# Reading a nanobody interface with a DUF3194 protein, mutation by mutation

The target is a DUF3194 domain-containing protein from the archaeal class Thermoprotei. The site combines a stretch of β-sheet, bearing both hydrophobic and acidic side chains, with a neighboring helical surface rich in leucine.

Target sequence: MDKRVREIGIKLEELDLDKLSAILEKVEREISNYLKEKIPRKAEYDLVLCIDRNDKITLYIDLRIIGIYDDIINYDRIVGDAINVARKAFEREIRKYRKDKGFPIRS

Starting nanobody (VHH): QVQLVESGGGLVRTGGSLRLSCAASGSSRRIYFFKWYRQAPGLQREWIATINLYGETDYASSVEGRFTGSRENEETVYLYLNNLEPEDTAVYYCEVLLVGGVEGYWGQGTQVTVSS

In silico complex, binder last:
Amino acid sequence: MDKRVREIGIKLEELDLDKLSAILEKVEREISNYLKEKIPRKAEYDLVLCIDRNDKITLYIDLRIIGIYDDIINYDRIVGDAINVARKAFEREIRKYRKDKGFPIRS
Amino acid sequence: QVQLVESGGGLVRTGGSLRLSCAASGSSRRIYFFKWYRQAPGLQREWIATINLYGETDYASSVEGRFTGSRENEETVYLYLNNLEPEDTAVYYCEVLLVGGVEGYWGQGTQVTVSS
Repeated sequence: MDKRVREIGIKLEELDLDKLSAILEKVEREISNYLKEKIPRKAEYDLVLCIDRNDKITLYIDLRIIGIYDDIINYDRIVGDAINVARKAFEREIRKYRKDKGFPIRS
Repeated sequence: QVQLVESGGGLVRTGGSLRLSCAASGSSRRIYFFKWYRQAPGLQREWIATINLYGETDYASSVEGRFTGSRENEETVYLYLNNLEPEDTAVYYCEVLLVGGVEGYWGQGTQVTVSS
């Protein structure tokens, strides 16, 4: 199931490739830690992340969970929650580099 | 280092068809997106199609219904150009984004010329 994080208005010139790579690594760690806590140890997942950098920065997140106890565990909800963890981590990390417009954050 | 080679461009008459290809090599990581762009003389580069690692496609409205992207394998995609018009004359570029990556890699482009 493919998910997409909304774009964030920032100045691209202040985020070089090294900083974006570091951000992606932190985002990966946070979503991986979340999944480790929420799914059974025997369950597996396939997590794919990338950042597209054009006029804006877009985080792409693809998460699938291959699990047991499908009749008991709502994996669709866990996927959605995990993606929100990644989105919030991404937004938090991006905001560390620029605060020039002061736009409010909306859910 | 990822190397990209676009091919398949050429001269065709209005209403004709071409198949463009983009072949990637040298990547140690999976390719998440293949993206197609075009640039006509004097105009800005225009995104026209995206093909993700699952073969799912998205198109710009200017080419939807006429152009079809497909993923041959993990390293090669095609773009089928149908019902070509003179306005489709441009250099067509392929860009790839890697899984876990933050930087796009570009090919040299392939020229498509549509005559009346």

Numbering runs sequentially along each chain, with no antibody scheme applied. Every structure and outcome here comes from computation, not from measurement.

In the starting model, the binder's CDR3 lies along a target strand, with G100 and G101 making backbone hydrogen bonds to target L49 and I51. Binder V102 reaches the helical leucines, Y32 and F33 of CDR1 cover the sheet face, and binder K35 forms a salt bridge with target D52. Each variant is built on, and compared with, the best design so far, which I call the reference.

## Y32L

Swap in Y32L and the nanobody is predicted to bind much like the reference, which stays unchanged. The tyrosine rests on target V48, C50, Y60 and D62 and hydrogen-bonds to D62. Leucine gives up that bond and the Y60 contact but keeps the rest. Meanwhile, binder K35 bonds to target Y60, and binder Y54 and L97 pick up target R64 and C50, respectively, which may compensate.

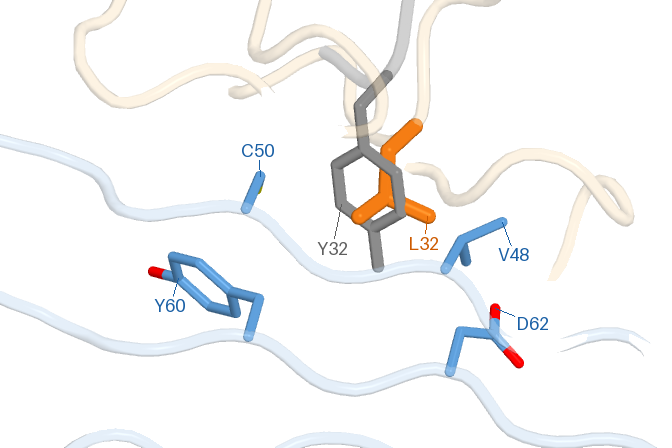
Y32L, with the old side chain in gray, the new one in orange, and target V48, C50, Y60 and D62 in blue. The close-ups each come from a single predicted structure, whose polar contacts are dashed; a bond that most other predictions lack is treated as absent in the text.

## V102M

With V102M in place, the binder is expected to underperform the reference. This CDR3 valine nestles against target L17, L20 and I51, whereas the methionine variant cannot be placed reliably. Both residues are hydrophobic, so I suspect the longer chain is a poor fit.

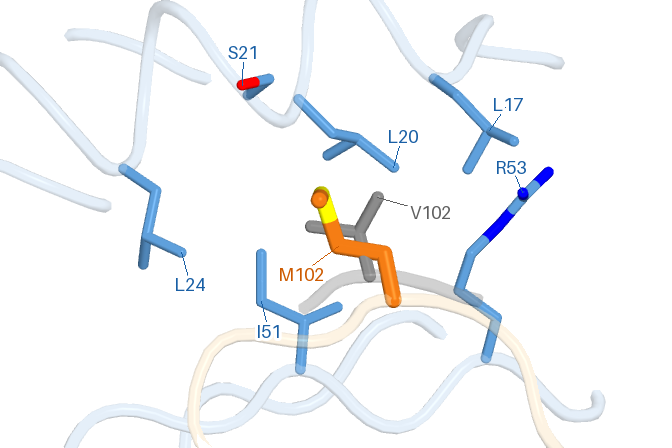
V102M beside target L17, L20, S21, L24, I51 and R53.

## F33R

Benchmarked against the reference, F33R ranks far lower for predicted binding. The CDR1 phenylalanine leans on target Y60, and with arginine the model settles on no dependable arrangement. Trading a nonpolar contact for a charge that is costly to desolvate is a plausible cause.

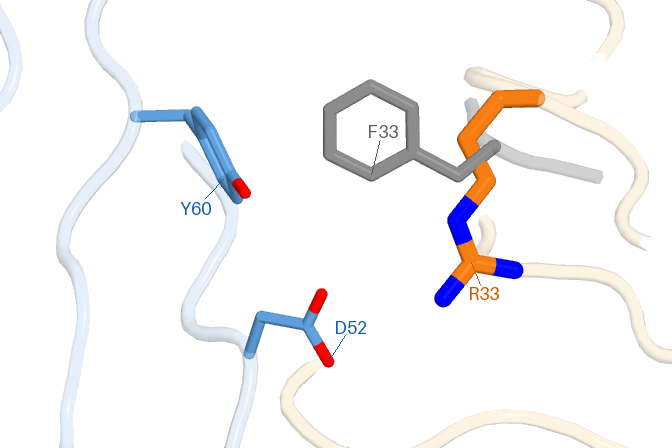
F33R with target D52 and Y60.

## G100Y

My read on G100Y from the model: probably a gain in affinity. Glycine offers only its backbone hydrogen bond to target L49. Tyrosine keeps it, lays its side chain against L49 and adds a hydrogen bond to the backbone of target L47. The added contact seems to outweigh binder V102 slipping away from target I51. This variant becomes the reference.

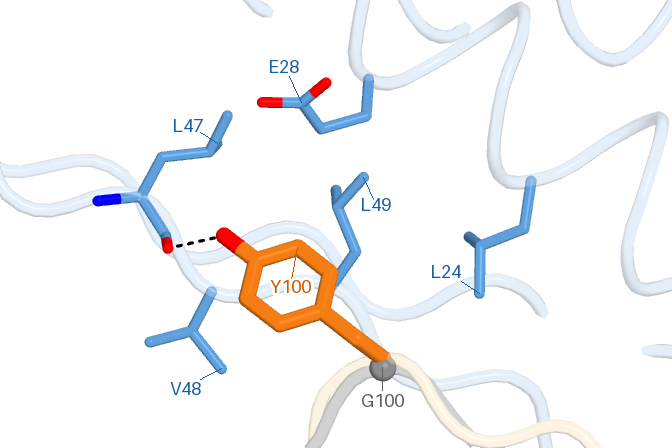
G100Y among target L24, E28, L47, V48 and L49.

## S28T/F33M/L97F

Introduce S28T/F33M/L97F and the nanobody ends up a stronger predicted binder. In CDR1, position 28 makes no lasting target contact either way, and M33 keeps the phenylalanine's contact with target Y60 while dropping C50. In CDR3, F97 touches target D52, as leucine does, and also covers C50.

Elsewhere, binder K35 and framework Y37 gain hydrogen bonds to target Y60 and N54, respectively. Less favorably, binder Y54 lets go of target D62, and binder E95 approaches the similarly charged target D52. No single mutation can take the credit, and all three are carried forward.

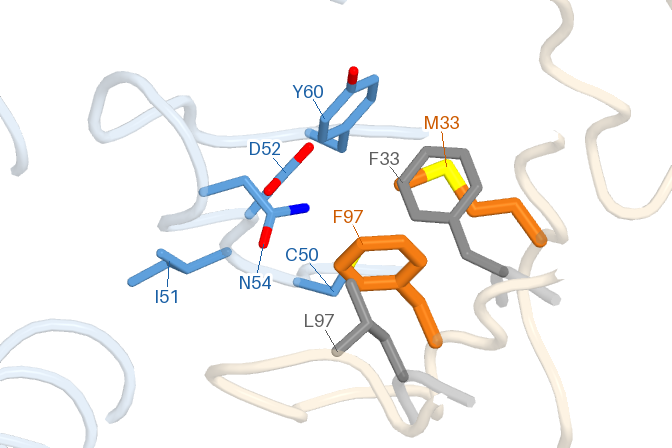
L97F and F33M with target C50, I51, D52, N54 and Y60.

## Y32K

With Y32K in place, the modelled binder falls far short of the reference. The tyrosine spans target V48, C50, Y60 and D62, but the lysine variant has no trustworthy placement. Since leucine is tolerated earlier, nonpolar coverage here probably matters more than offering D62 an opposite charge.

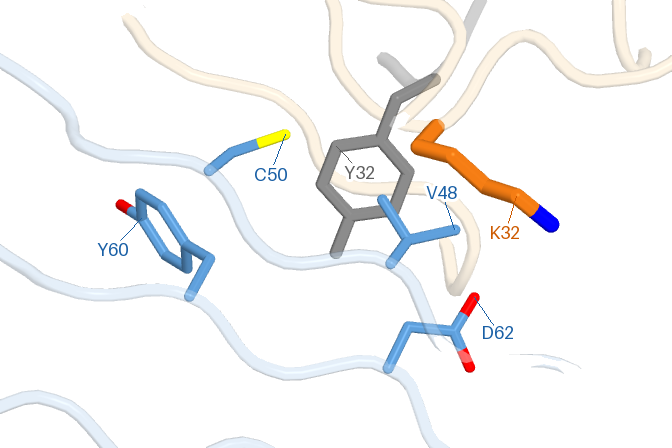
Y32K over target V48, C50, Y60 and D62.

## Y32W/E95P/L98W

Set against the reference, Y32W/E95P/L98W ranks much lower for computed binding. Beforehand, binder Y32 covers the sheet, E95 hydrogen-bonds to target N54, and L98 grazes target C50. The new contacts are too uncertain to read. The tryptophans could crowd the interface, or proline could distort the base of CDR3, and I cannot separate these effects.

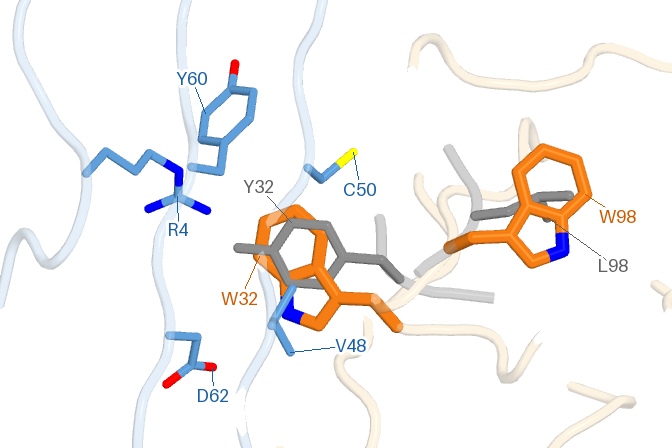
Y32W and L98W with target R4, V48, C50, Y60 and D62.

## G101W

For G101W, the prediction points to a probable loss of affinity. Tryptophan preserves the glycine's backbone hydrogen bond to target I51, but its ring finds no partner. Binder E103 loses a salt bridge to target R53, while binder Y54 regains target D62. These shifts do not clearly explain the result; glycine's conformational freedom may suit this part of CDR3.

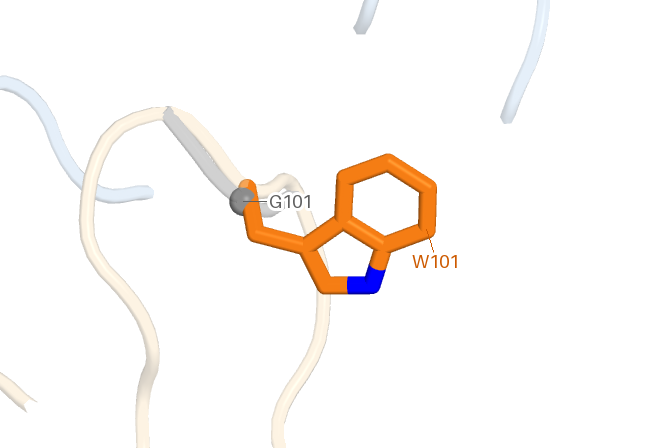
G101W, with no target residue near enough to be drawn.

## E95Y

Swap in E95Y and predicted binding ends up far weaker. The glutamate hydrogen-bonds to target N54 but sits near the negative charge of target D52. Tyrosine removes that repulsion, bonds to D52 and touches both residues, while binder F97 gains target Y60. Locally this looks attractive, so the cost may lie elsewhere: binder R30 loses a salt bridge to target D46, and binder E103 no longer rests against target R53.

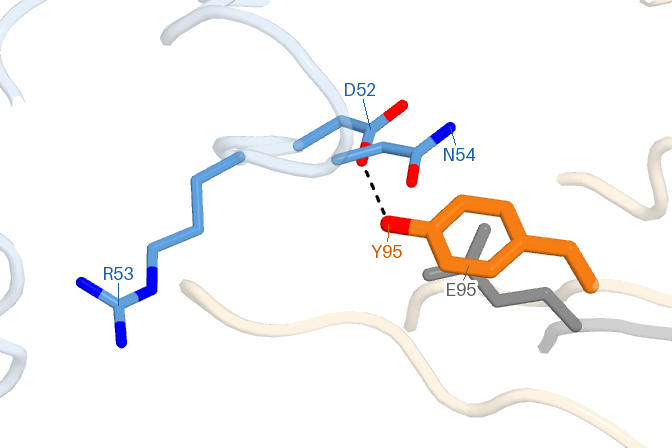
E95Y next to target D52, R53 and N54.

## Y32K/D58G/F97I

Carrying Y32K/D58G/F97I, the binder is predicted to trail the reference badly. The mutations replace the tyrosine on the sheet, a CDR2 aspartate with no persistent target contact, and the ring over target C50 and D52. No reliable complex emerges. Y32K causes a large drop alone, so this says little about the other two.

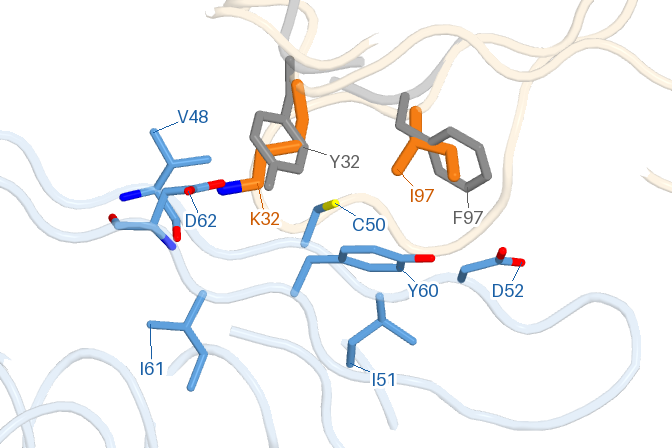
Y32K and F97I, laid onto the earlier design's pose, with target V48, C50, D52, Y60 and D62.

## Y32F/K35L/E103F

Compared with the reference, Y32F/K35L/E103F ranks far lower for modelled binding. It removes the hydroxyl from the tyrosine that bonds to target D62, the amine that engages target D52 and Y60, and the carboxylate paired with target R53. The variant's position on the target is uncertain. Losing the lysine is a reasonable suspect, but no variant tests it alone.

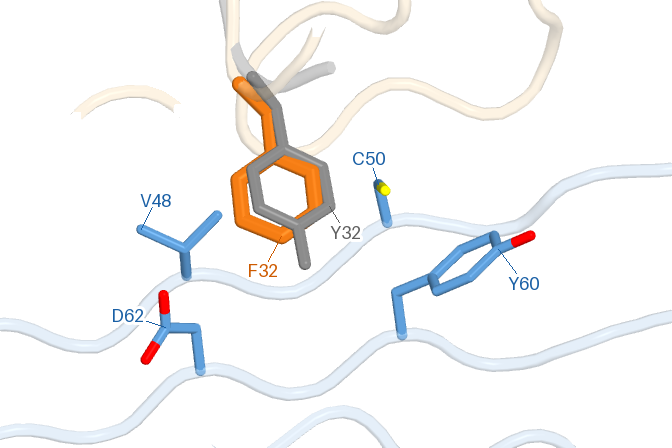
Y32F with target V48, C50, Y60 and D62.

## G101Y

My read on G101Y: probably a large loss in predicted affinity. As with tryptophan, the backbone bond to target I51 survives and the ring adds no contact. Binder Y54 gains packing against target D62, and binder E103 loses it against target R53. That hardly accounts for the size of the drop, though it again suggests that bulk is unwelcome here.

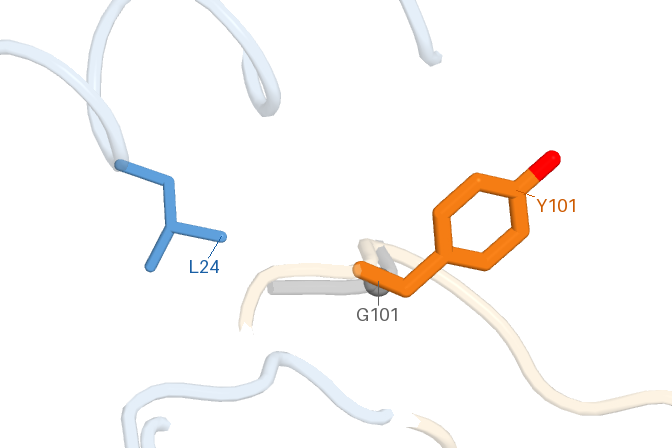
G101Y with target L24.

## Y54Q/G101F/V102R

Make the Y54Q/G101F/V102R mutations and the nanobody is expected to bind far more weakly. In the reference, Y54 of CDR2 touches target R64, binder G101 pairs with target I51, and binder V102 sits among target L17, L20 and I51. The variant cannot be positioned with confidence. Another ring at 101 and a charge facing the leucines are both plausible liabilities, and the share of Y54Q is unknown.

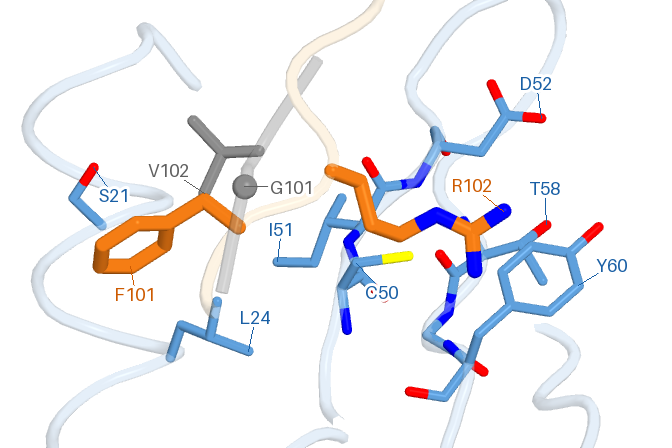
V102R and G101F, laid onto the earlier design's pose, near target S21, L24, C50, I51, D52 and Y60.

## Y100V

With Y100V in place, the binder appears in the model to underperform the reference. Tyrosine lies against target E28 and L49 and bonds to the backbones of L47 and L49, whereas valine only brushes target L24, E28 and L49. Binder V99 and G101 take over the backbone pairing with L49, but binder Y32 loses target D62 and binder E103 loses packing with target R53. Valine seems too short to replace the ring.

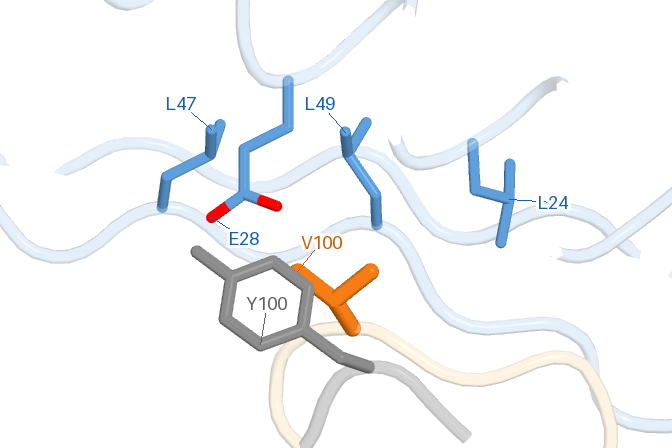
Y100V beside target L24, E28, L47 and L49.

## E103A

Benchmarked against the reference, E103A ranks higher for predicted binding. This CDR3 glutamate contacts target L17 and forms a salt bridge with target R53, while alanine merely skims L17, I51 and R53. Binder Y54 recovers its packing and hydrogen bond with target D62, binder F97 reaches target I51, and binder Y100 gives up its bonds to the target backbone.

The local contacts do not explain the gain. Perhaps the smaller residue lets the loop settle, or avoids holding a charge beside a leucine. E103A joins the reference.

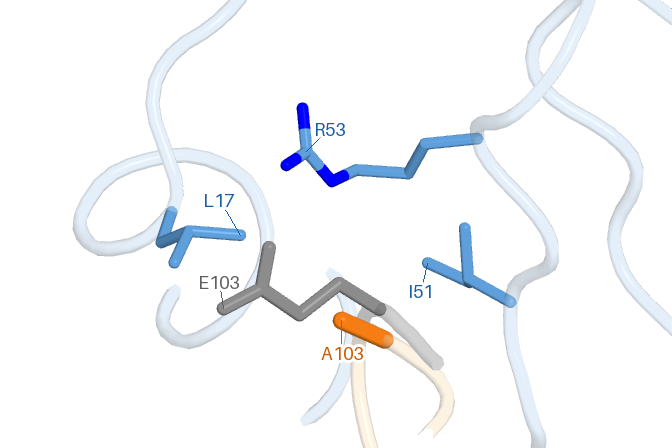
E103A with target L17, I51 and R53.

## V102T

For V102T, I read the prediction as a probable steep fall in affinity. Valine now contacts target L17, L20, S21 and L24, and threonine retains only L20 and S21. Backbone pairing with target L49 shifts from binder V99 to Y100, which loses target L24, and binder Y54 loses its bond to target D62. The two side chains are nearly the same shape, so the likely problem is a hydroxyl facing a hydrophobic patch.

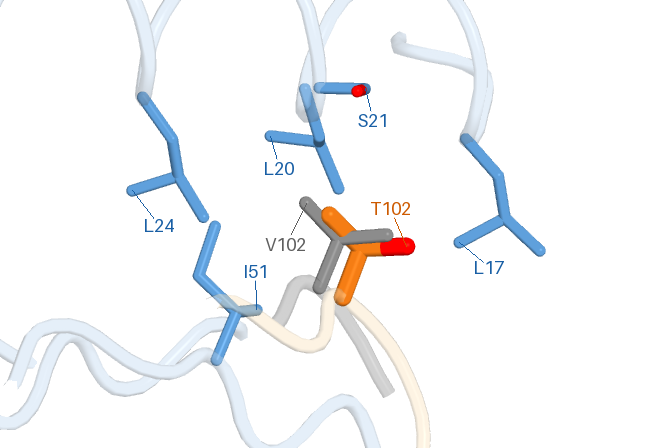
V102T among target L17, L20, S21, L24 and I51.

## F97K

Swap in F97K and the result is a much weaker predicted binder. Phenylalanine rests against target I51 and D52; lysine leaves I51 and forms a salt bridge with D52. Binder K35 and E95 lose their hydrogen bonds to target Y60 and N54, and the CDR3 backbone pairing shifts. With binder K35 already serving D52, another positive charge may add too little to repay the lost ring.

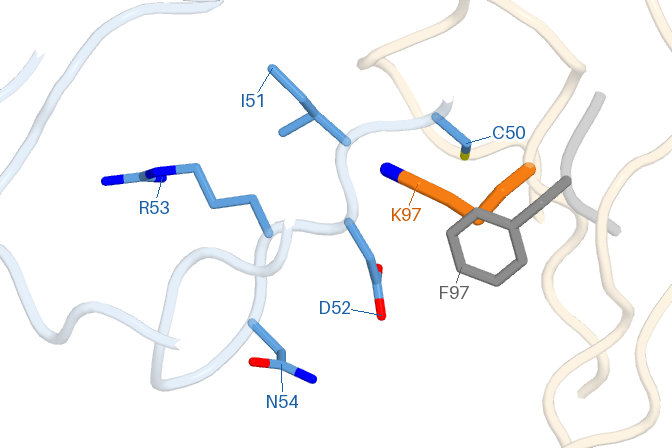
F97K with target C50, I51, D52, R53 and N54.

## V99L

With V99L in place, computed binding lags far behind the reference. This CDR3 valine sits against target V48 and pairs its backbone with target L49. The leucine variant yields no dependable geometry, so I can only infer that a compact, β-branched residue, which favors strand conformations, fits better.

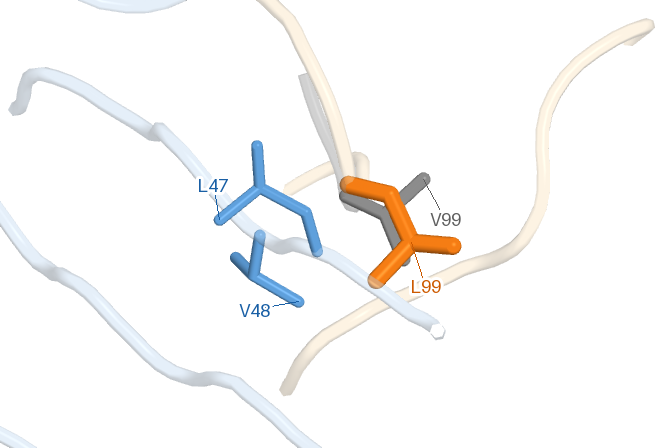
V99L beside target L47 and V48.

## Y100T

Relative to the reference, Y100T ranks far lower for predicted binding. The tyrosine covers target L24, E28 and L49, while threonine makes only glancing contact with target E28, L47 and L49. Binder E95 also loses its bond to target N54. Like valine, threonine apparently lacks the reach to span strand and helix.

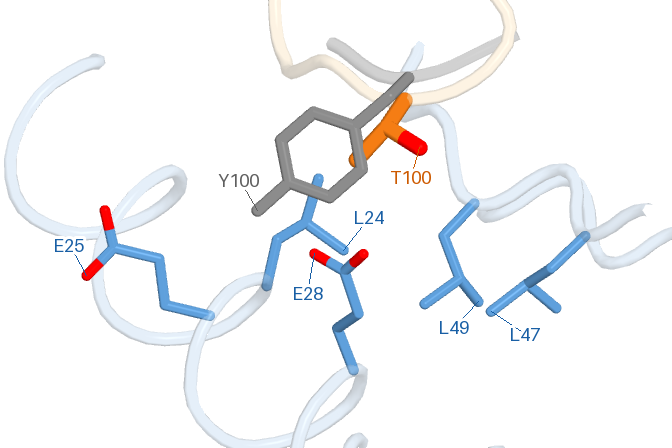
Y100T with target L24, E25, E28, L47 and L49.

## The resulting design

The best design carries S28T/F33M/L97F/G100Y/E103A. It ranks far above the starting nanobody for predicted binding, and its interface is modelled with confidence.

Final sequence: QVQLVESGGGLVRTGGSLRLSCAASGSTRRIYMFKWYRQAPGLQREWIATINLYGETDYASSVEGRFTGSRENEETVYLYLNNLEPEDTAVYYCEVFLVYGVAGYWGQGTQVTVSS

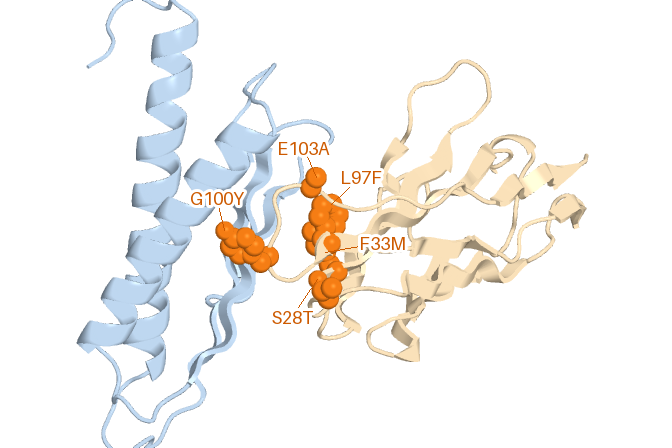
The whole final complex, with the target in pale blue, the binder in pale orange, and side chains that differ from the start as orange spheres.

## What this target wants from a binder

The predictions favor a CDR3 that pairs its backbone with target L49 and I51 while presenting closely fitted side chains. That means a compact valine at 99 against target V48, a tyrosine ring at 100 across target L24, E28 and L49, glycine at 101, and a small hydrophobic valine at 102 against the helical leucines. At 103, alanine is preferred to glutamate despite the lost salt bridge.

On the sheet face, they favor nonpolar coverage: tyrosine or leucine at binder position 32, with M33 against target Y60 and F97 against target I51 and D52, although the last two are supported only as part of a combined change. Binder K35, Y37, Y54 and E95 supply polar contacts to target D52, N54, Y60 and D62, but of these positions only 95 is tested alone, and it prefers glutamate to tyrosine.

The predictions disfavor positive charges at binder positions 32, 33 and 97, leucine at 99, short branched residues at 100, aromatic rings at 101, and longer or more polar residues at 102. A new salt bridge or hydrogen bond is no guarantee of a predicted gain here, and the fit of the nonpolar side chains along the paired strand seems the better guide.